A tryptophan on a helix of Vibrio ribosome recycling factor is the landmark of this site, with a second tryptophan right beside it. Against them lies a minibinder of 72 residues, folded into three helices. All structures and binding effects described here are predicted by a model, and none comes from an experiment.

Target: MRSSYTVTQWWFVIDTTINISLPSLIHRVGGDAVQEAKLLAQQHACQLKRVRRSRNWMISGEALQIQAFCQCINTLHPESLAFMIRKITPALQLHQDKLESPQQRLKRLLVEDPNMTLSELMELTQCSLVEARRARFDADDL

Starting binder: SRPLSRRERRRMLRSMIRLLREEWRLLGLPPPSRDDIDELREPFDAIGSAQARRVHRNAKALVREARRRAAQ

Folding the sequences together gives this model.
């Protein structure tokens, strides 16, 4: 009998926020580009902040949110924010297990428990009814 | 999403403690000690509002799934 009985292990399971370091970001991309990136990060529910008393910056958020942010800046600012893309992309690979999409997660849960009702799925995941019905259809259509 | 007030954070922390107690009960463990609760409080107080909402949502989902499995 082992391990996941400590509060530290419990916290590790529920805290899915990841942090990616962006050393000397202003020096690498310039202040105007950092300001734009900060606004775009906020739009993706990520936080781009300078590390207190440091020249280093950090982007924080859920893996899928940081991935969406990274895709956004690759579309809008592929050259000016290339440094951020180069730092974020490999860091996300270390969190590959956290890149399951919400819809993929819903489908997996229904496959693992075929007797789960849509109401139970919605309560568990906080998804919409439309999302739950889509996931049920996708899981049954296998 | 807006910052959580002091009152909202206290309510959320109490909810987190209840969720921890419930999961340990479902696993057949003794209730969390005062030291265990302090180990939950410390990181919770250190995170921002967005992260606090995320961990609370995730804790609710974890315990809800544990309850469901226990009913089977």
């Amino acid at each position: 009998m082992r391990s996941s009985y400590t509060v530290t292990q419990w916290w590790f399971v529920i805290d899915t926020t990841i942090n990616i370091s962006l050393p000397s970001l202003i020096h690498r991309v310039g202040g105007d580009a950092v300001q734009e990136a900060k606004l775009l990060a906020q739009q993706h529910a990520c936080q781009l902040k300078r590390v207190r008393r440091s020249r280093n910056w950090m982007i924080s958020g859920e893996a899928l949110q940081i991935q969406a942010f990274c895709q956004c800046i690759n579309t809008l600012h592929p050259e000016s924010l290339a440094f951020m893309i180069r730092k974020i992309t490999p860091a996300l690979q270390l969190h590959q297990d956290k890149l399951e999409s919400p819809q993929q997660r819903l489908k997996r849960l229904l496959v693992e428990d075929p007797n789960m009702t849509l109401s139970e799925l919605m309560e568990l995941t906080q998804c919409s009814l439309v999302e739950a019905r889509r996931a049920r259809f996708d899981a049954d259509d296998l | 999403s807006r910052p959580l007030s002091r009152r909202e954070r206290r309510r959320m922390l109490r909810s987190m403690i209840r969720l921890l107690r419930e999961e340990w009960r479902l696993l057949g463990l003794p209730p969390p000690s005062r030291d265990d609760i302090d180990e939950l409080r410390e990181p919770f107080d250190a995170i921002g509002s967005a992260q606090a909402r995320r961990v609370h949502r995730n804790a609710k989902a974890l315990v809800r799934e544990a309850r469901r499995r226990a009913a089977q």

The landmark is target W10. Binder M16, L19, L20, L40, A59 and L62 surround it, and binder E23 hydrogen-bonds to it. Its neighbor W11 meets binder L40, P43, F44, I47 and V55. On one side, binder W24 lies across target Y5, T6 and V7. On the other, the binder's third helix makes polar contacts with target D15, T16 and T17. Each mutant is compared with the reference, the best design so far, which is initially the starting binder.

What does E39K + Q51I do, reversing a charge in the second helix and removing an amide from the third?

Prediction: A large loss, with no reliable placement on the target. Binder E39 touched target V7, while Q51 hydrogen-bonded to target D15 and touched T17. Isoleucine cannot make that bond, which may matter, but the two changes cannot be judged separately.

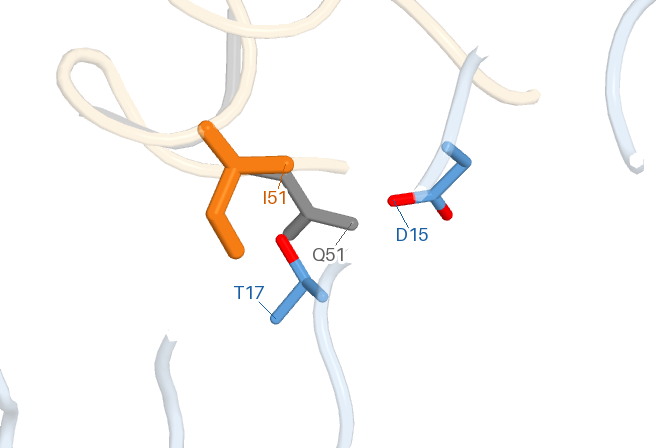
Q51I near target D15 and T17, overlaid on the earlier pose, with the old side chain gray, the new one orange and target residues blue. Only one of the repeated predictions is pictured each time, with dashes for its possible hydrogen bonds; the discussion ignores those that don't recur across predictions.

How does L20D + R57Y compare?

Prediction: It ranks far lower, and the model cannot settle on a complex. Binder L20 rested against target W10, whereas R57 only grazed target E62. Burying a charged aspartate beside an aromatic ring is usually costly, so L20D is the likelier cause.

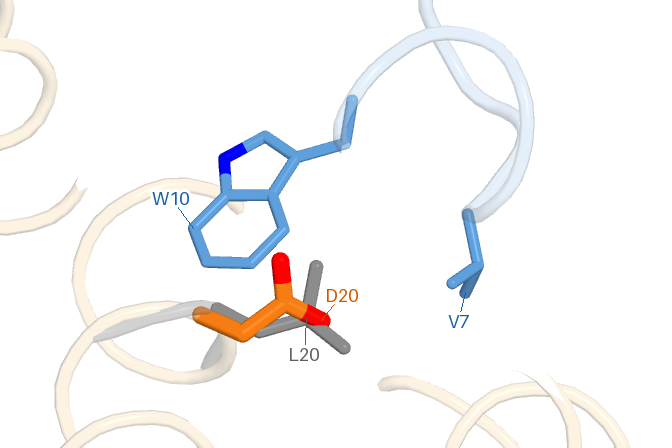
L20D overlaid on the earlier pose, with target V7 and W10.

Is there room for the larger side chains of E23Y + A59V?

Prediction: The pair is computed to be very unfavorable and yields no trustworthy pose. Binder E23 supplied a hydrogen bond to target W10, and A59 fitted against W10 and I14. Extra bulk at either position could crowd the tryptophan.

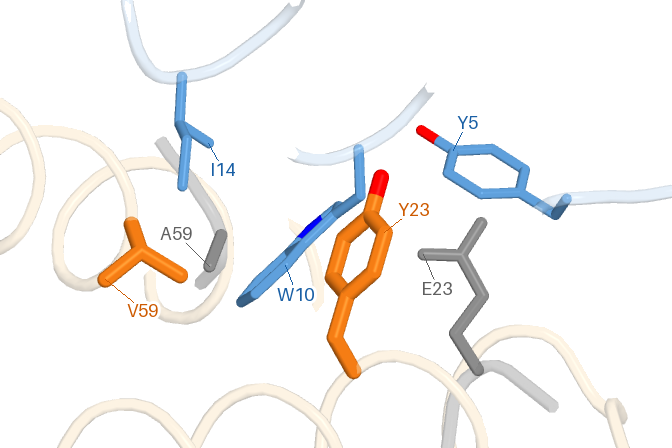
E23Y and A59V with target Y5, W10 and I14.

What follows from D36R + E65S, which removes two acidic side chains?

Prediction: The mutant ranks lower. Binder D36 touched target V7, but the arginine finds no lasting partner, and S65, previously out of contact, just brushes target E120. The binder moves, reaching target E120, E123 and L124 while losing its L29 contact with target Y5 and its R54 salt bridge to target E62. The new contacts apparently do not repay the old.

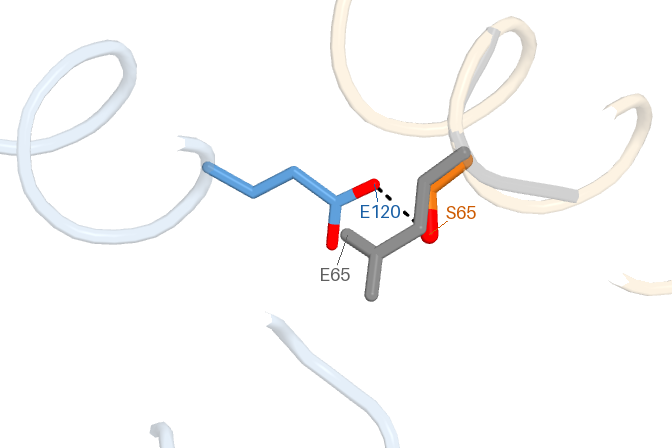
E65S and target E120, with the old binder overlaid on the new pose.

What happens around the landmark with M16F + E23A?

Prediction: Binding is predicted to diminish sharply, and no dependable complex forms. Both binder positions contacted target W10. Phenylalanine is more rigid than methionine, and alanine gives up the hydrogen bond, so either could be responsible.

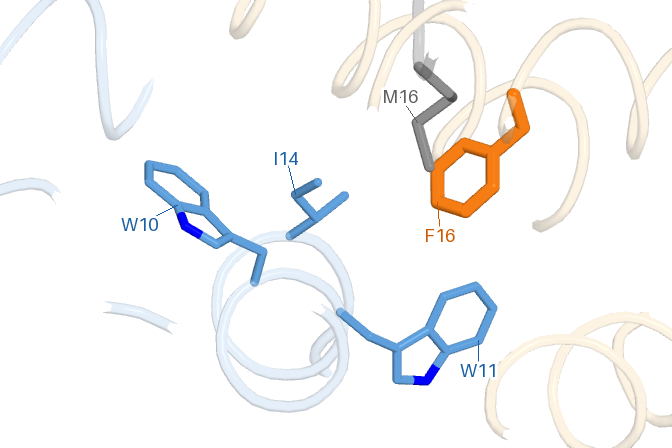
M16F with target W10, W11 and I14.

Does A61R, a single change in the third helix, make a difference?

Prediction: It is predicted to be harmless, with no clear gain, and is not kept. Neither alanine nor arginine holds a contact with the target, so the added charge seems to have nothing to act on.

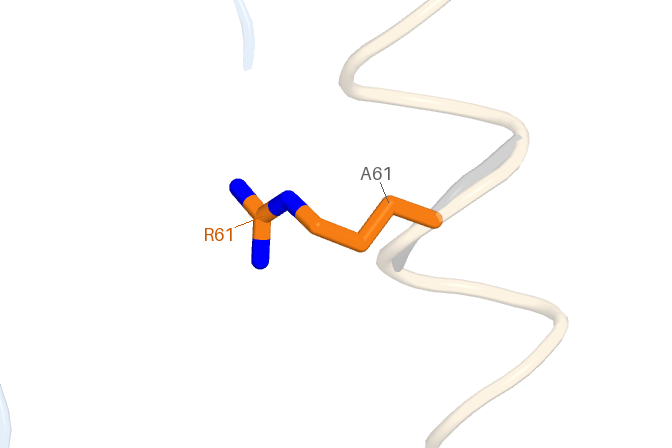
A61R with the old binder overlaid on the new pose and no target residue near enough to draw.

How does the binder take L20W + L27M + R54K + A59T?

Prediction: It ranks far lower, and its position becomes uncertain. Binder L20 and A59 lined target W10, L27 touched Y5, and R54 bonded to T17 and E62. Enlarging both residues beside W10 may overfill that space, though any of the four changes could contribute.

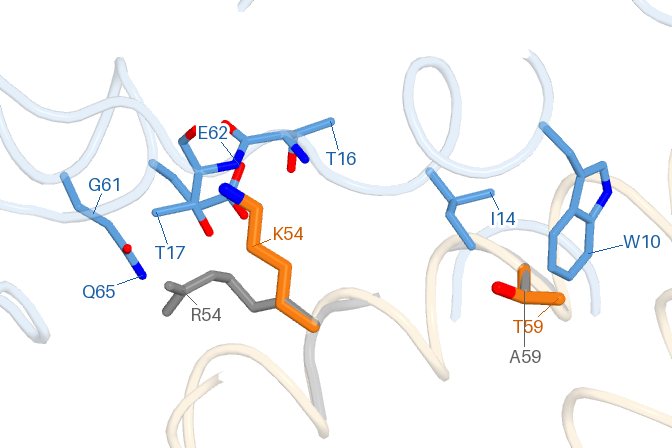
R54K and A59T overlaid on the earlier pose, with target W10, I14, T16, T17, G61, E62 and Q65.

What comes of P43K, in the second helix?

Prediction: A predicted gain, and this mutant becomes the reference. Lysine touches target W11 as proline did, but the binder settles differently. Binder E39 gains a hydrogen bond to target T8. Binder R54 gives up its hydrogen bond to T17 and its close fit against E62, and now engages target D15 through a salt bridge and a backbone hydrogen bond. Binder Q51 also leaves T17. Replacing proline may relax the helix while lysine's long carbon chain keeps the ring covered.

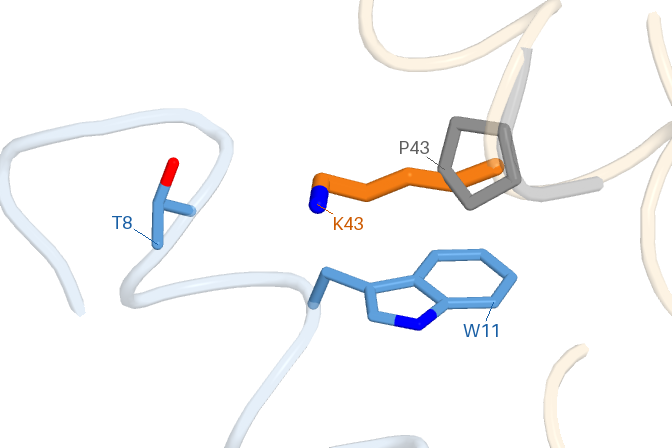
P43K with target T8 and W11, the old binder overlaid on the new pose.

On this reference, what is the effect of E39M + R57Y?

Prediction: The pair is computed to be unfavorable. Methionine keeps the contact with target V7 but loses the hydrogen bond to T8. Binder R57 skimmed target N19, and tyrosine makes no stable contact. As the binder shifts, R54 swings from target D15 back to E62, and binder N58 loses its bond to the T17 backbone. These polar losses may explain the result.

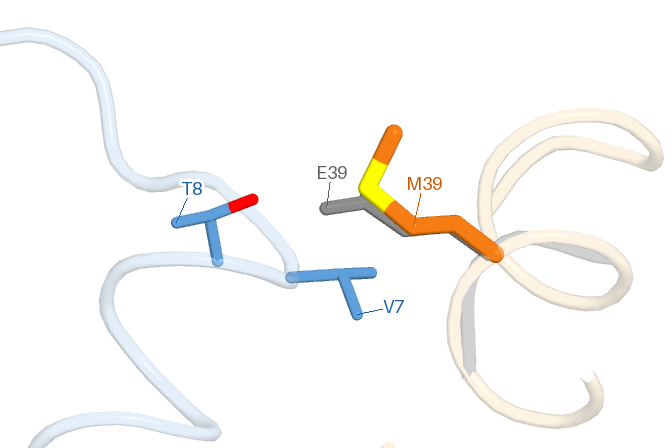
E39M with target V7 and T8, the old binder overlaid on the new pose.

Does lengthening an acidic side chain with D35E matter?

Prediction: The ranking is about the same, and the reference stays. Binder position 35 has no regular target partner in either form, and its charge is unchanged.

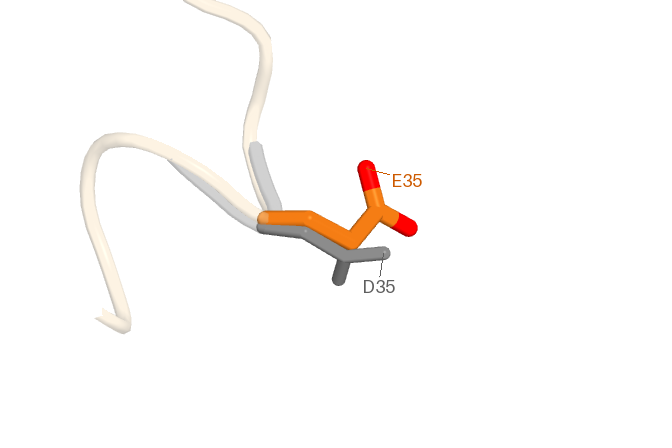
D35E, with no target residue near enough to draw.

What about D36E + N58H?

Prediction: A large loss. Binder N58 nestled against target I14 and T17, hydrogen-bonding to both backbones and to N19. Histidine instead lies against W10 and V13, while binder E36 leaves V7 and only grazes Y5. The displaced binder reaches target V130 and R134 but loses its hydrogen bonds to T8 and the D15 backbone. Asparagine's compact amide, both donor and acceptor, probably suits this exposed backbone better, although D36E may share the blame.

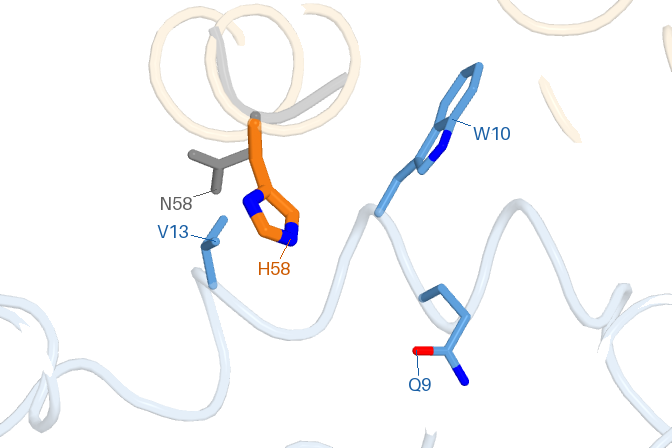
N58H with target Q9, W10 and V13, the old binder overlaid on the new pose.

How does I47R fare, in the loop before the third helix?

Prediction: It is predicted to be harmful. Arginine retains the contact with target W11 and adds a salt bridge to D15. However, the binder moves, its R54 loses both bonds to D15, and its N58 lets go of the T17 backbone. The two arginines appear to compete for one aspartate.

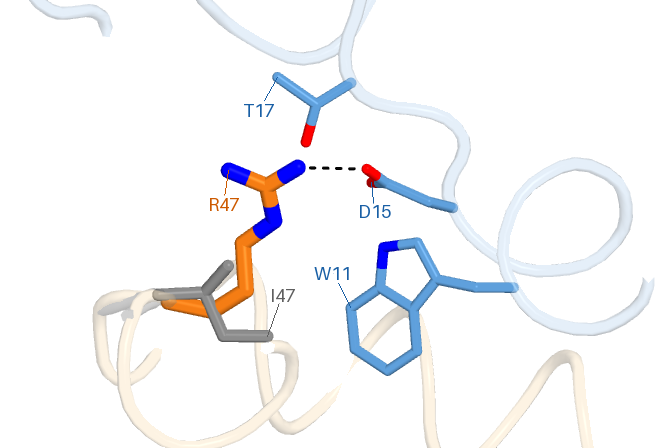
I47R with target W11, D15 and T17, the old binder overlaid on the new pose.

What does an aromatic ring do in K43W?

Prediction: The mutant ranks lower. Where lysine touched target W11, tryptophan spreads over T8, W11 and F12. Yet binder R54 trades its bonds with D15 for one to T17, and binder N58 loses the T17 backbone while gaining a bond to T16. Broader contact here seems to come at the expense of the polar network.

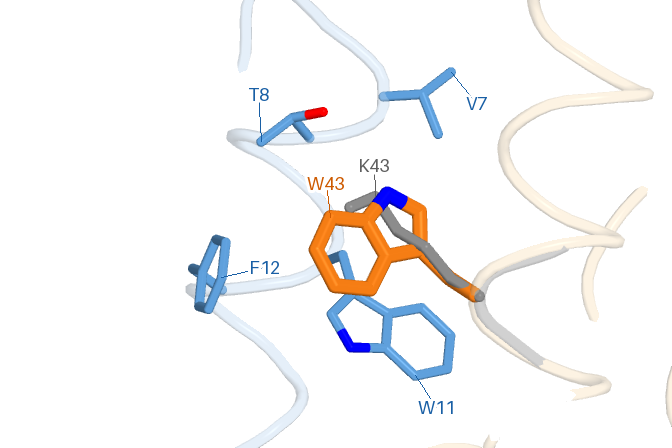
K43W with target V7, T8, W11 and F12, the old binder overlaid on the new pose.

Where does E23H + R57Y rank?

Prediction: Higher, and both changes enter the reference. Binder H23 preserves the hydrogen bond to target W10 and adds ring contacts with W10 and Y5. Binder Y57 now rests against target N19, which arginine only skimmed, and binder L62 gains contact with I14. Histidine may succeed by offering a modest ring that still makes the bond. R57Y also appeared in two lower-ranking mutants, so its own contribution remains unclear.

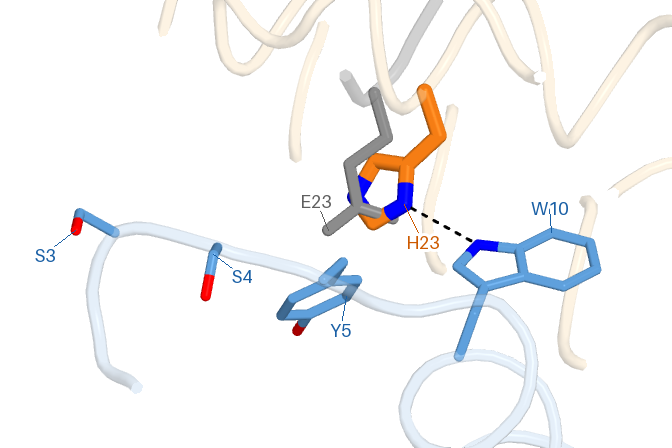
E23H with target S3, S4, Y5 and W10.

What is the result of the more hydrophobic set L29M + D36I + L40F + N58F?

Prediction: It is computed to be strongly unfavorable, with no credible docking. Binder L29 touched target Y5, D36 touched V7, and L40 met both tryptophans. Phenylalanine at 58 cannot reproduce asparagine's hydrogen bonds, and at 40 it may be too bulky. Neither explanation is tested alone.

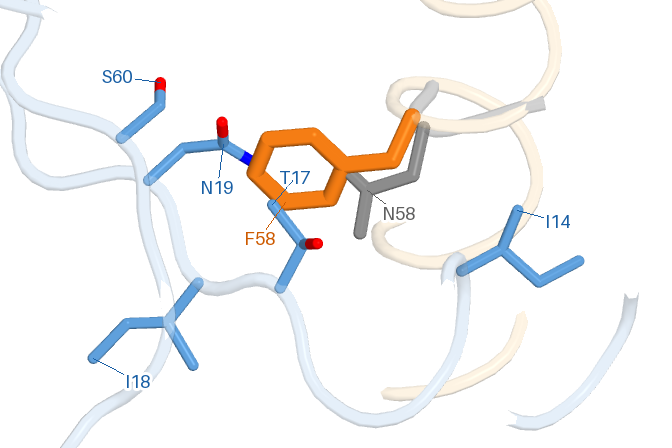
N58F overlaid on the earlier pose, with target I14, T17, I18, N19 and S60.

And L29N + E39M + D45R + A61E, spread along the binder?

Prediction: Together they are predicted to boost binding, and all four join the reference. Binder E61 forms a salt bridge with target K49, where alanine had no partner. That is an attractive explanation, since arginine here did nothing on an earlier reference, but it is not isolated. Elsewhere the contacts do not account for a gain. Binder N29 loosens the contact with target Y5 and just reaches R2 and S3, M39 keeps V7 but drops the T8 bond, and R45 stays out of contact. Binder H23 fits less closely against W10 while keeping its hydrogen bond.

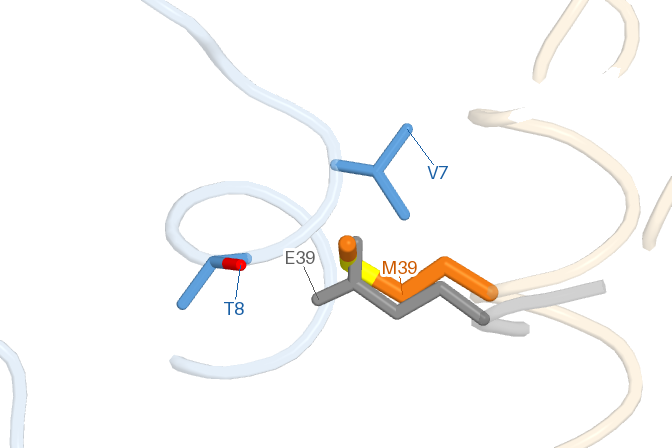
E39M with target V7 and T8.

Does moving a side-chain branch with L19I change anything?

Prediction: It is computed to be neutral and is not carried forward. Binder L19 only brushes target W10 in the reference. Isoleucine makes firmer contact, apparently too small a difference to matter.

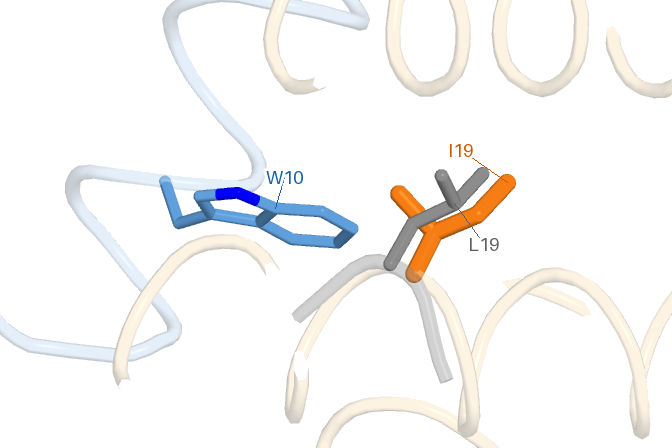
L19I with target W10.

The best design overall carries E23H + L29N + E39M + P43K + D45R + R57Y + A61E. It ranks far higher than the start, and its interface is predicted with confidence.

Final binder: SRPLSRRERRRMLRSMIRLLREHWRLLGNPPPSRDDIDMLREKFRAIGSAQARRVHYNAKELVREARRRAAQ

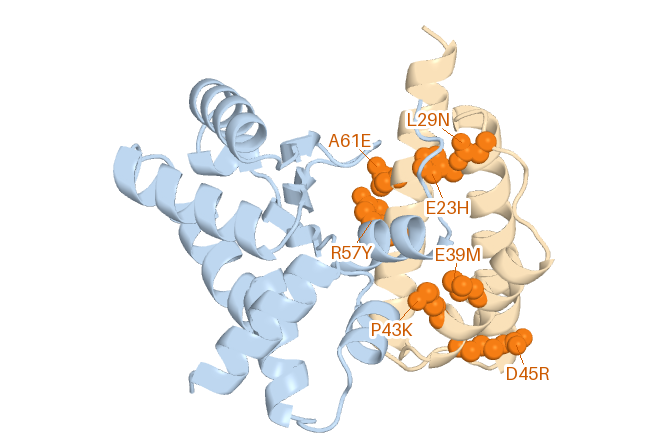
The final complex, with the target pale blue, the binder pale orange and side chains that differ from the start as orange spheres.

The predictions favor a close, mostly nonpolar lining around target W10 and W11. Binder M16, L20, L40 and a small A59 enclose W10, with H23 providing a hydrogen bond. Binder L40, F44, I47, V55 and K43 cover W11, and lysine at 43 outranks both proline and tryptophan. Alongside, binder W24 and L27 cover target Y5, W24, D36 and M39 meet V7, and L62 lies against V13 and I14.

At the polar edge, the model prefers specific partners: binder Q51 and R54 for target D15, and the amide of N58 for the I14 and T17 backbones and for N19. Binder Y57 against target N19 and an acidic E61 opposite target K49 accompany predicted gains, though neither is tested alone.

The predictions argue against a second arginine competing for target D15, and against extra contact that costs the bonds of binder R54 and N58. On the weaker evidence of combined changes, they also discourage aspartate at binder position 20, added bulk at 16, 20, 40 or 59, and rings in place of N58.